# Substitutions in a minibinder against a cyclic nucleotide-binding protein

The target is a cyclic nucleotide-binding domain-containing protein from Gemmatimonadota.

Target sequence: MDLTPALLASLQKLQLFVDLSPTQIKRMFSACRQESFEAGAVLCHAGRDSDRMFIIVSGSVDILSSSDTQLAHETAVTTIGETGLLSGETRAATVRVRAAASALVIHKRPLQQLMQDDSGLAIRLYRNAMVLVRKKLIAADQRLERVLRSEDSVE

Starting binder: MSEKEKLEMYLRRFVRLMKGEIDEDELFENVEDPEEEVKLLRKFFKRIVKAARKLRKENGEDLEDFF

A model of the two together, with the target as the first chain:
Amino acid sequence: MDLTPALLASLQKLQLFVDLSPTQIKRMFSACRQESFEAGAVLCHAGRDSDRMFIIVSGSVDILSSSDTQLAHETAVTTIGETGLLSGETRAATVRVRAAASALVIHKRPLQQLMQDDSGLAIRLYRNAMVLVRKKLIAADQRLERVLRSEDSVE
Amino acid sequence: MSEKEKLEMYLRRFVRLMKGEIDEDELFENVEDPEEEVKLLRKFFKRIVKAARKLRKENGEDLEDFF
């Protein structure tokens, strides 16, 4: 599969890829495998290990809680599973395909290698992922501050 | 400055980041070594995710996010 100018432009708009150079995006793309998923396929199971992330290029997915409550509906072009993959935490939600999807899939080890080889890329990915998390949290929550101060682990 | 004092400084900056008082590129702007910045970013990102999940668990699903 070729990284066309149209696909590159779409990838550049992803929040996770903000301020990545075209060269860095091309390296990310080269580390991906293209996969297709039919409606009903489960991309992520809540509670399971985070071993890969997905860039959904076409189609749509539903984000479900562990109790199968719909949390969100995402349409292409978007990223799935980056939070768990980058943090080393398990999947927070189940992700199921709604409209048949085409995806670029990157596994943990290829991503870790890219980040080890390019600290600038690593810095950008983590900063962009923090923006994604920040947008979803209610700012100024004293409970969040209390929990952050009580976390005493360096895992 | 001790390692504990540095951690507390970065935690204060992080709280300000979450409140929207600073941007993400200001969190570790004093760090000159990119490899050290990556280590700090990885550590704090993991801490954010764990904290957010703990709050979600405590409040049932008060947070709308699936992170």
């Amino acid at each position: 599969m070729d990284l066309t100018p149209a696909l590159l432009a779409s990838l550049q708009k992803l929040q996770l890829f903000v301020d990545l150079s075209p060269t860095q995006i091309k390296r990310m793309f080269s580390a991906c495998r293209q996969e297709s998923f039919e409606a009903g396929a489960v991309l992520c199971h809540a509670g399971r290990d985070s071993d890969r992330m997905f860039i959904i290029v076409s189609g749509s997915v539903d984000i479900l809680s562990s109790s199968d409550t719909q949390l969100a509906h995402e349409t292409a072009v978007t990223t799935i599973g980056e939070t768990g993959l980058l943090s080393g935490e398990t999947r927070a939600a189940t992700v199921r395909v709604r409209a048949a999807a085409s995806a670029l899939v990157i596994h943990k080890r290829p991503l870790q290698q890219l980040m080890q080889d390019d600290s600038g890329l690593a810095i950008r990915l983590y900063r962009n992922a923090m923006v994604l998390v920040r947008k979803k949290l209610i700012a100024a929550d004293q409970r969040l501050e209390r929990v952050l101060r009580s976390e005493d682990s360096v895992e | 400055m001790s390692e504990k004092e540095k951690l507390e400084m970065y935690l204060r900056r992080f709280v300000r980041l979450m409140k929207g008082e600073i941007d993400e590129d200001e969190l570790f702007e004093n760090v000159e070594d990119p490899e050290e910045e990556v280590k700090l970013l990885r550590k704090f990102f993991k801490r954010i995710v764990k904290a957010a999940r703990k709050l979600r668990k405590e409040n049932g699903e008060d947070l709308e996010d699936f992170f």

All structures and all verdicts on binding come from computation, not measurement.

1. E64A and F67Q alter the binder's tail, where Glu64 grazes target Leu71 and Phe67 lies against target Thr83, Lys136 and Leu137. Is this variant worth pursuing? Result: yes, it is predicted to bind better and becomes the current lead. Ala64 meets target Ile63 and Leu71, while Gln67 forms a backbone hydrogen bond with target Gly84. A polar end may suit this loop, though either substitution could be responsible.

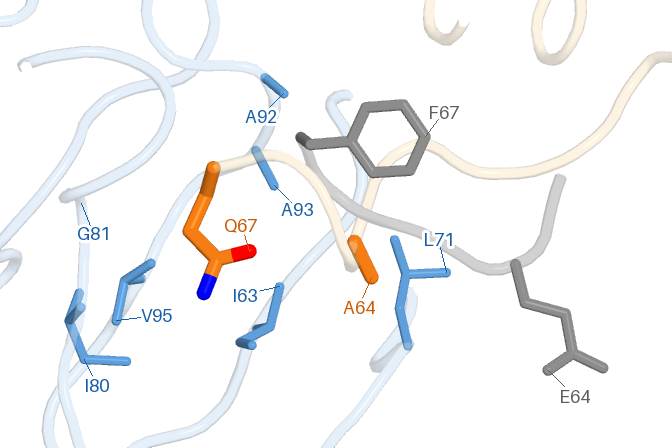
F67Q and E64A near target Ile63, Leu71 and Ala93, with old side chains gray, new ones orange and target residues blue. Each close-up shows one of several predicted models, with close polar atoms joined by dashes; some don't hold up in repeat predictions, and the text doesn't count them.

2. D23T, in a loop, and F28Y, in helix 2, replace binder residues with no steady target contact. Gain, loss or wash? Result: a predicted gain, and both are carried forward. Thr23 still makes no contact, but Tyr28 rests against target Arg127. A ring bearing a hydroxyl plausibly suits that long, charged side chain.

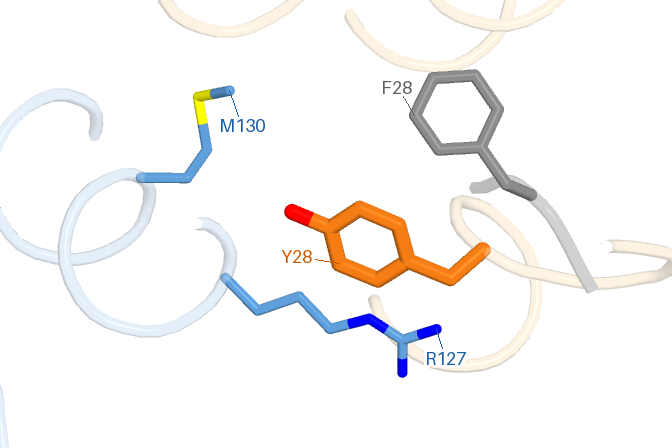
F28Y beside target Arg127 and Met130.

3. I48V trims a helix 3 residue touching target Met130 and Leu148. In the tail, L63P replaces a contact with target Ala92, and Q67N shortens a residue bonded, in the current lead, to target Gly81's backbone. Does the hold weaken? Result: no, the modelled hold is firmer, and all three are kept. Val48 retains Met130 and Pro63 only brushes Ala92. Asn67 hydrogen-bonds to the backbone of target Gly84, Ala92 and Ala93, suggesting that a short amide fits here.

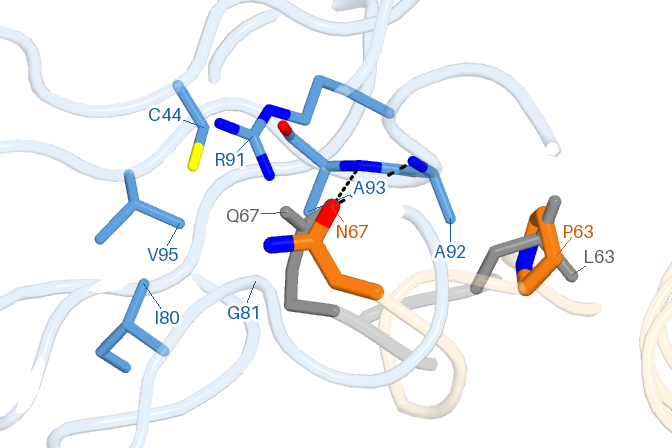
Q67N and L63P near target Gly81, Ala92 and Ala93.

4. L11A changes a helix 1 residue grazing target Leu148, and E24M a helix 2 residue skimming target Arg127, Val131 and Arg134. Do we lose affinity? Result: yes, predicted affinity falls sharply, so the current lead stays. Ala11 touches Leu148 and Met24 touches Arg127 and Val131, but binder Glu37 loses its salt bridge to Arg127. Removing an acid beside target arginines may be costly.

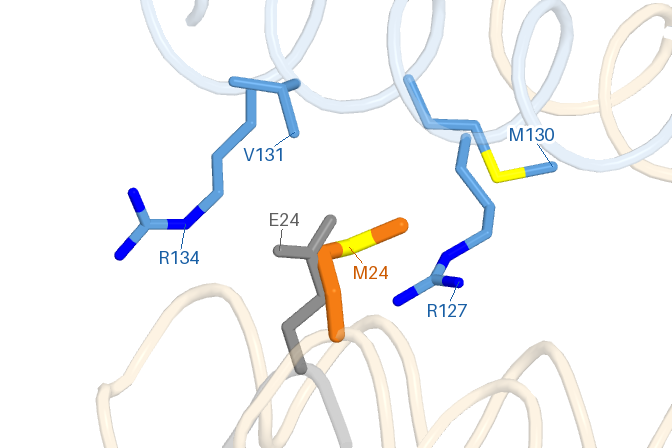
E24M near target Arg127, Val131 and Arg134.

5. K19M replaces a helix 1 residue just reaching target Ala140. R53A removes a helix 3 side chain that touches target Ala92 and hydrogen-bonds to target Thr90's backbone. Better binder, worse or equivalent? Result: predicted worse, and not kept. Met19 remains marginal, Ala53 makes no steady contact, and binder Asn67 loses Ala92 and Ala93. Arg53 may help secure this target loop.

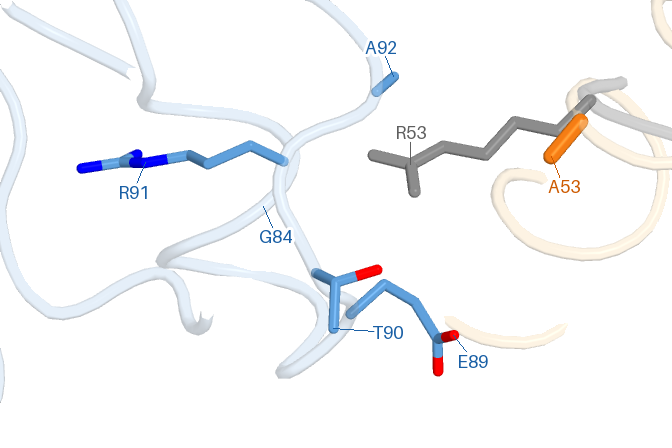
R53A beside target Thr90 and Ala92.

6. F44Y alters a helix 3 ring against target Met130, and F66L a tail ring against target Val133 and Lys136. What is the consequence? Result: greatly reduced binding is predicted, and the variant is dropped. Both new residues keep those partners, although binder Glu37 loses target Ile123 and Arg127. The local contacts do not explain so large a fall.

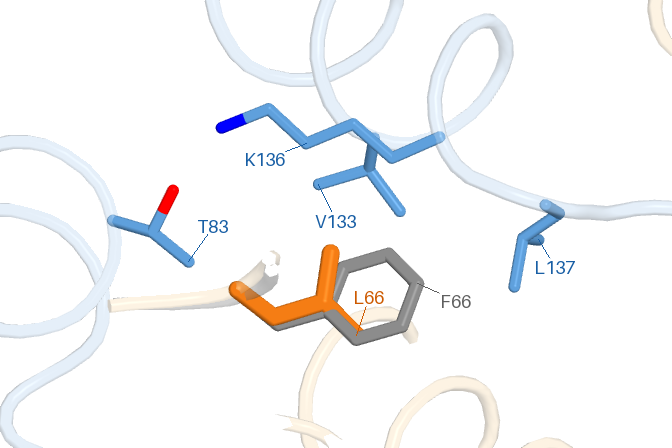
F66L beside target Val133 and Lys136.

7. E24F replaces the acid skimming target Arg127, and N67F the amide bonded to the target's loop backbone. Is this worth pursuing? Result: no, it is predicted to bind far worse. Phe24 meets target Arg127 and Val131, and Phe67 meets target Ile63, Ala93 and Val95. These hydrophobic contacts apparently cannot replace the lost charge and hydrogen bonds.

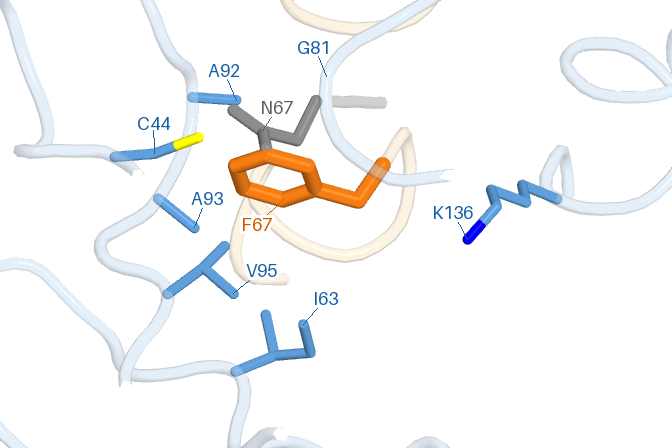
N67F near target Ile63, Ala93 and Val95.

8. L11F enlarges the residue grazing target Leu148. E37M replaces a helix 3 acid that touches target Ile123 and pairs with target Arg127. Gain, loss or wash? Result: a predicted loss, so neither is kept. Phe11 finds no steady partner, Met37 retains only Ile123, and the binder shifts on the target. The salt bridge may help position it.

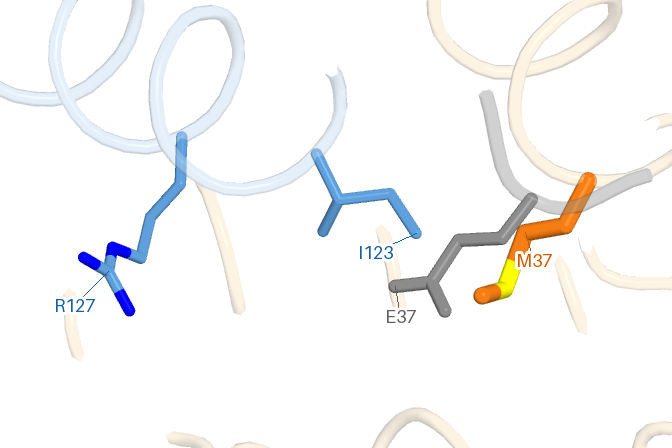
E37M beside target Ile123 and Arg127.

9. F44Y adds a hydroxyl to the ring against target Met130, and A51S adds one to a helix 3 residue against target Val147 and Leu148. Does the hold weaken? Result: yes, greatly in the model, and the current lead stands. Tyr44 keeps Met130, while Ser51 only skims target Leu144, Leu148 and Glu151. Hydroxyls probably suit these greasy surfaces poorly.

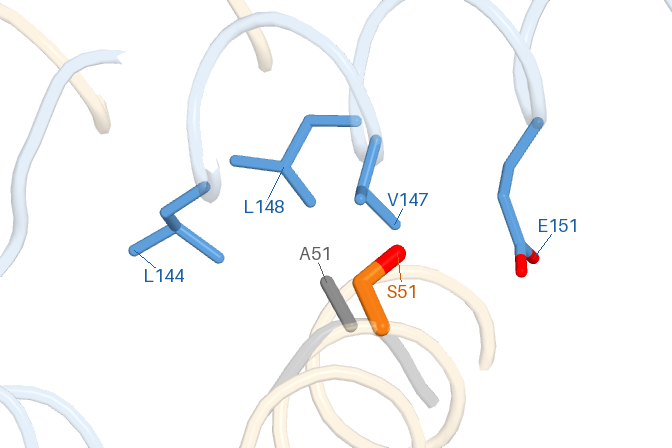
A51S near target Leu144, Val147 and Leu148.

10. Y28F removes the hydroxyl from the ring at target Arg127. In helix 3, R53A and N59E replace residues hydrogen-bonded to target Thr90 and Arg143, respectively. Do we lose affinity? Result: yes, a large predicted drop rules the variant out. Phe28 touches target Arg127 and Met130, but Ala53 and Glu59 lack steady partners. The lost hydrogen bonds are a plausible cause, and an acid does not automatically pair with a nearby arginine.

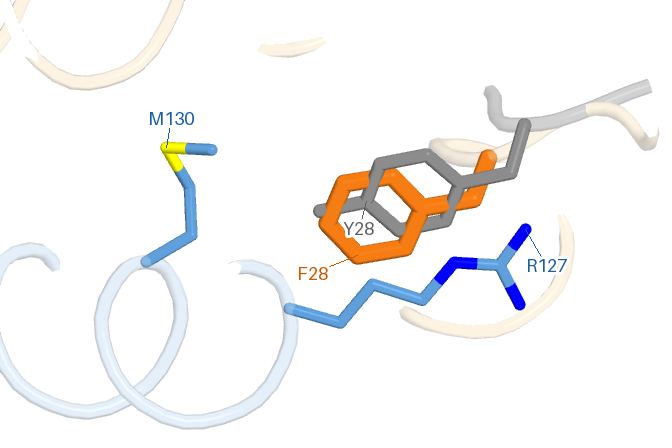
Y28F beside target Arg127 and Met130.

11. R56G removes a helix 3 side chain bonded to target Lys136's backbone, and N67E puts an acid in place of the amide at target Ala92 and Ala93. Better, worse or equivalent? Result: predicted worse, and set aside. Glu67 forms a salt bridge with target Arg91 and bonds to target Gly81 and Ala92, yet Gly56 has no steady contact. Glycine may also loosen the helix.

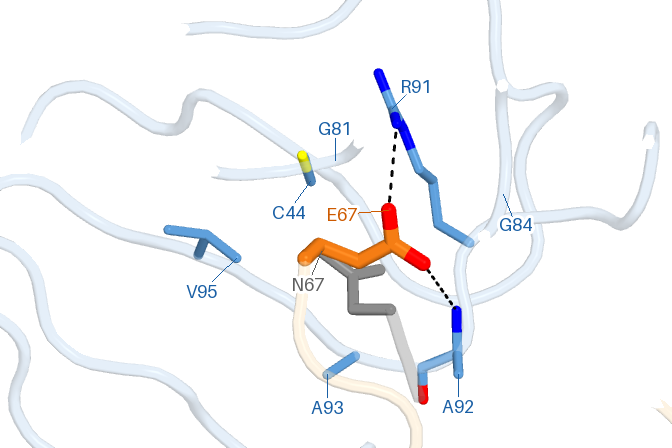
N67E near target Gly81, Arg91 and Ala92.

12. F14Q replaces a helix 1 ring touching target Met130, Leu137 and Leu144. N67Q lengthens the amide bonded to target Gly84, Ala92 and Ala93. What happens to binding? Result: it is predicted to decline, so the current lead remains. Gln14 trades its hydrophobic partners for a hydrogen bond to target Arg134. Gln67 touches target Cys44 and Val95 but stays bonded only to Ala93. Both exchanges could contribute.

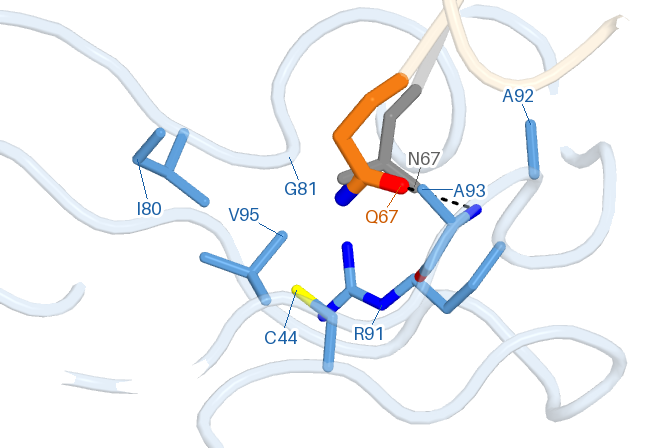
N67Q near target Cys44, Ala93 and Val95.

13. M18F changes a helix 1 residue against target Arg134, Leu137 and Leu144. F45W enlarges the helix 3 ring nestled among target Thr83, Leu86, Ser87, Tyr126, Ala129, Met130 and Val133. Is this worth pursuing? Result: no, predicted binding is far worse. Phe18 exchanges target Arg134 for Asp141, and Trp45 keeps the same neighbours. Crowding is possible, but the contacts do not establish it.

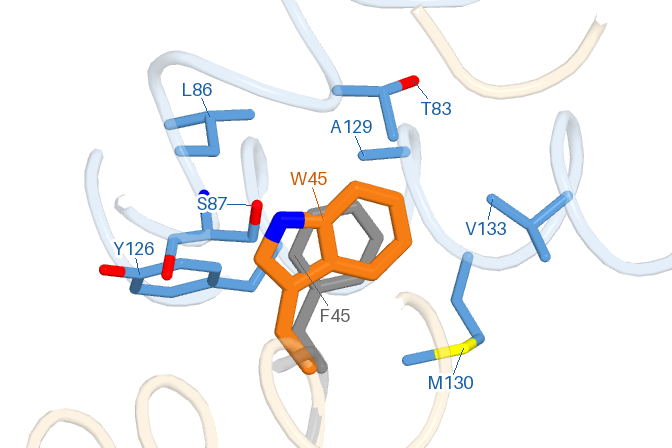
F45W among target Leu86, Tyr126, Met130 and Val133.

14. R42L and V49L change helix 3 residues, the first touching target Tyr126 and the second target Thr83 and Ser87. F66H replaces the ring at target Val133 and Lys136. Gain, loss or wash? Result: a large predicted loss, and none is kept. Leu42 retains Tyr126, Leu49 swaps target Ser87 for Glu89, His66 disengages, and the binder shifts. Extra bulk at 49 or polarity at 66 may be responsible.

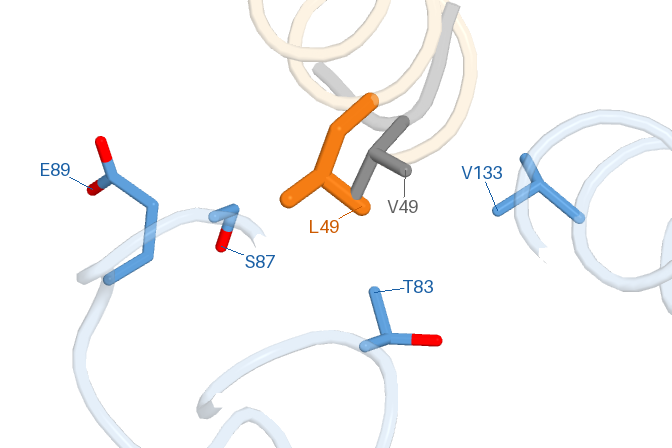
V49L near target Thr83, Ser87 and Glu89.

15. V15I enlarges a helix 1 residue touching target Glu145, and E24I replaces the acid near target Arg127. Does the hold weaken? Result: yes, the computed hold is much weaker, and the variant is dropped. Ile15 loses contact. Ile24 meets target Arg127 and Val131, while binder Glu37 loses its salt bridge. As with methionine and phenylalanine, closer contact at 24 seems a poor trade for the charge.

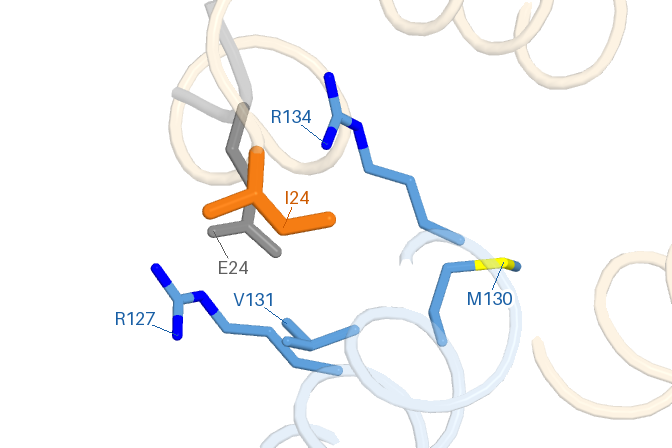
E24I near target Arg127 and Val131.

16. E24P replaces the same acid, E58D shortens a helix 3 residue paired with target Arg146, and F66L changes the ring at target Val133 and Lys136. Do we lose affinity? Result: yes, predicted affinity drops steeply, leaving the current lead in place. Pro24 touches target Arg127 and Val131, and Leu66 keeps its partners. Asp58 seems too short to reach Arg146, and binder Glu37's salt bridge also disappears.

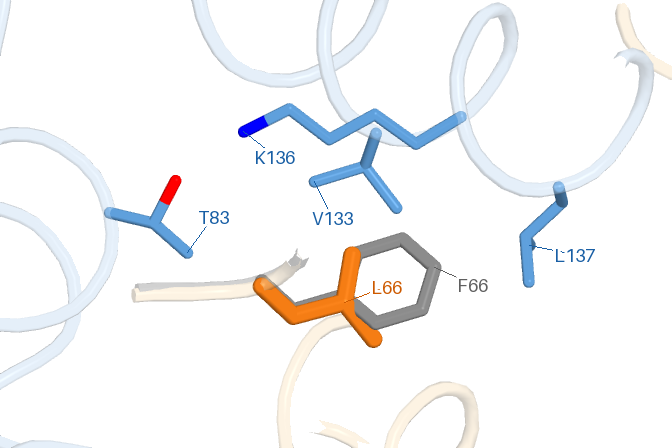
F66L against target Val133 and Lys136.

17. F45W enlarges the ring between target Leu86 and Met130, E58D shortens the partner of target Arg146, and F66Q replaces the ring at target Val133. Better, worse or equivalent? Result: predicted far worse, and not kept. Trp45 adds a hydrogen bond to target Thr83's backbone, but Asp58 and Gln66 make no steady contact. Those losses, or tryptophan's bulk, may outweigh the new bond.

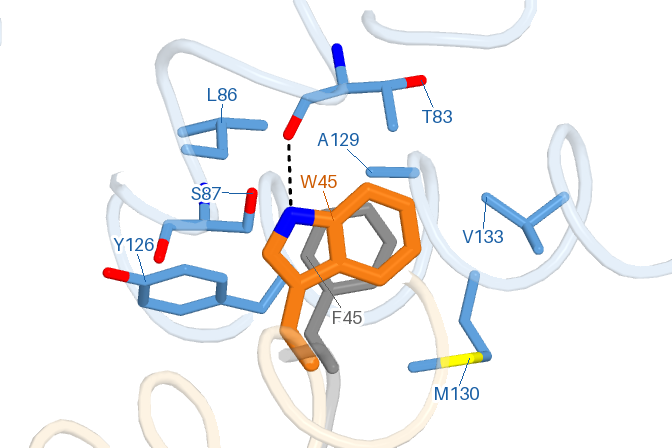
F45W among target Thr83, Leu86 and Met130.

The best design is variant 3, carrying D23T, F28Y, I48V, L63P, E64A and F67N. It is predicted to bind far better than the start, with a confidently modelled interface.

Final binder: MSEKEKLEMYLRRFVRLMKGEITEDELYENVEDPEEEVKLLRKFFKRVVKAARKLRKENGEDPADFN

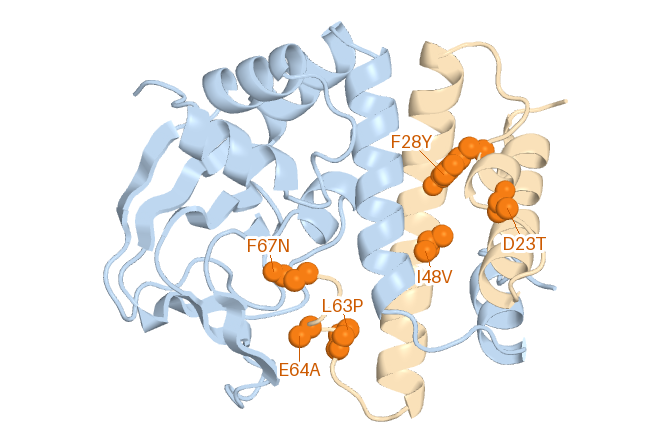
The final complex, with the target pale blue, the binder pale orange and side chains that differ from the start as orange spheres.

Because substitutions always came in groups, individual preferences are inferences. The predictions favor a hydrophobic core: binder Phe45 in the pocket around target Leu86, Tyr126 and Met130, Phe44 and Val48 on target Met130, Phe14 and Met18 on target Leu137 and Leu144, and a small Ala51 against target Val147 and Leu148.

Around that core, they favor binder Glu37, Tyr28 and Glu24 near target Arg127, Glu58 reaching target Arg146, and Asn59 bonding to target Arg143. Binder Arg53, Arg56 and a short amide at 67 supply hydrogen bonds to the target's backbone, while Phe66 covers target Val133 and Lys136.

The predictions argue against nonpolar replacements for binder Glu24 or Glu37, hydroxyls at 44 or 51, tryptophan at 45, shorter side chains at 53, 56 or 58, and giving up phenylalanine at 14 or 66.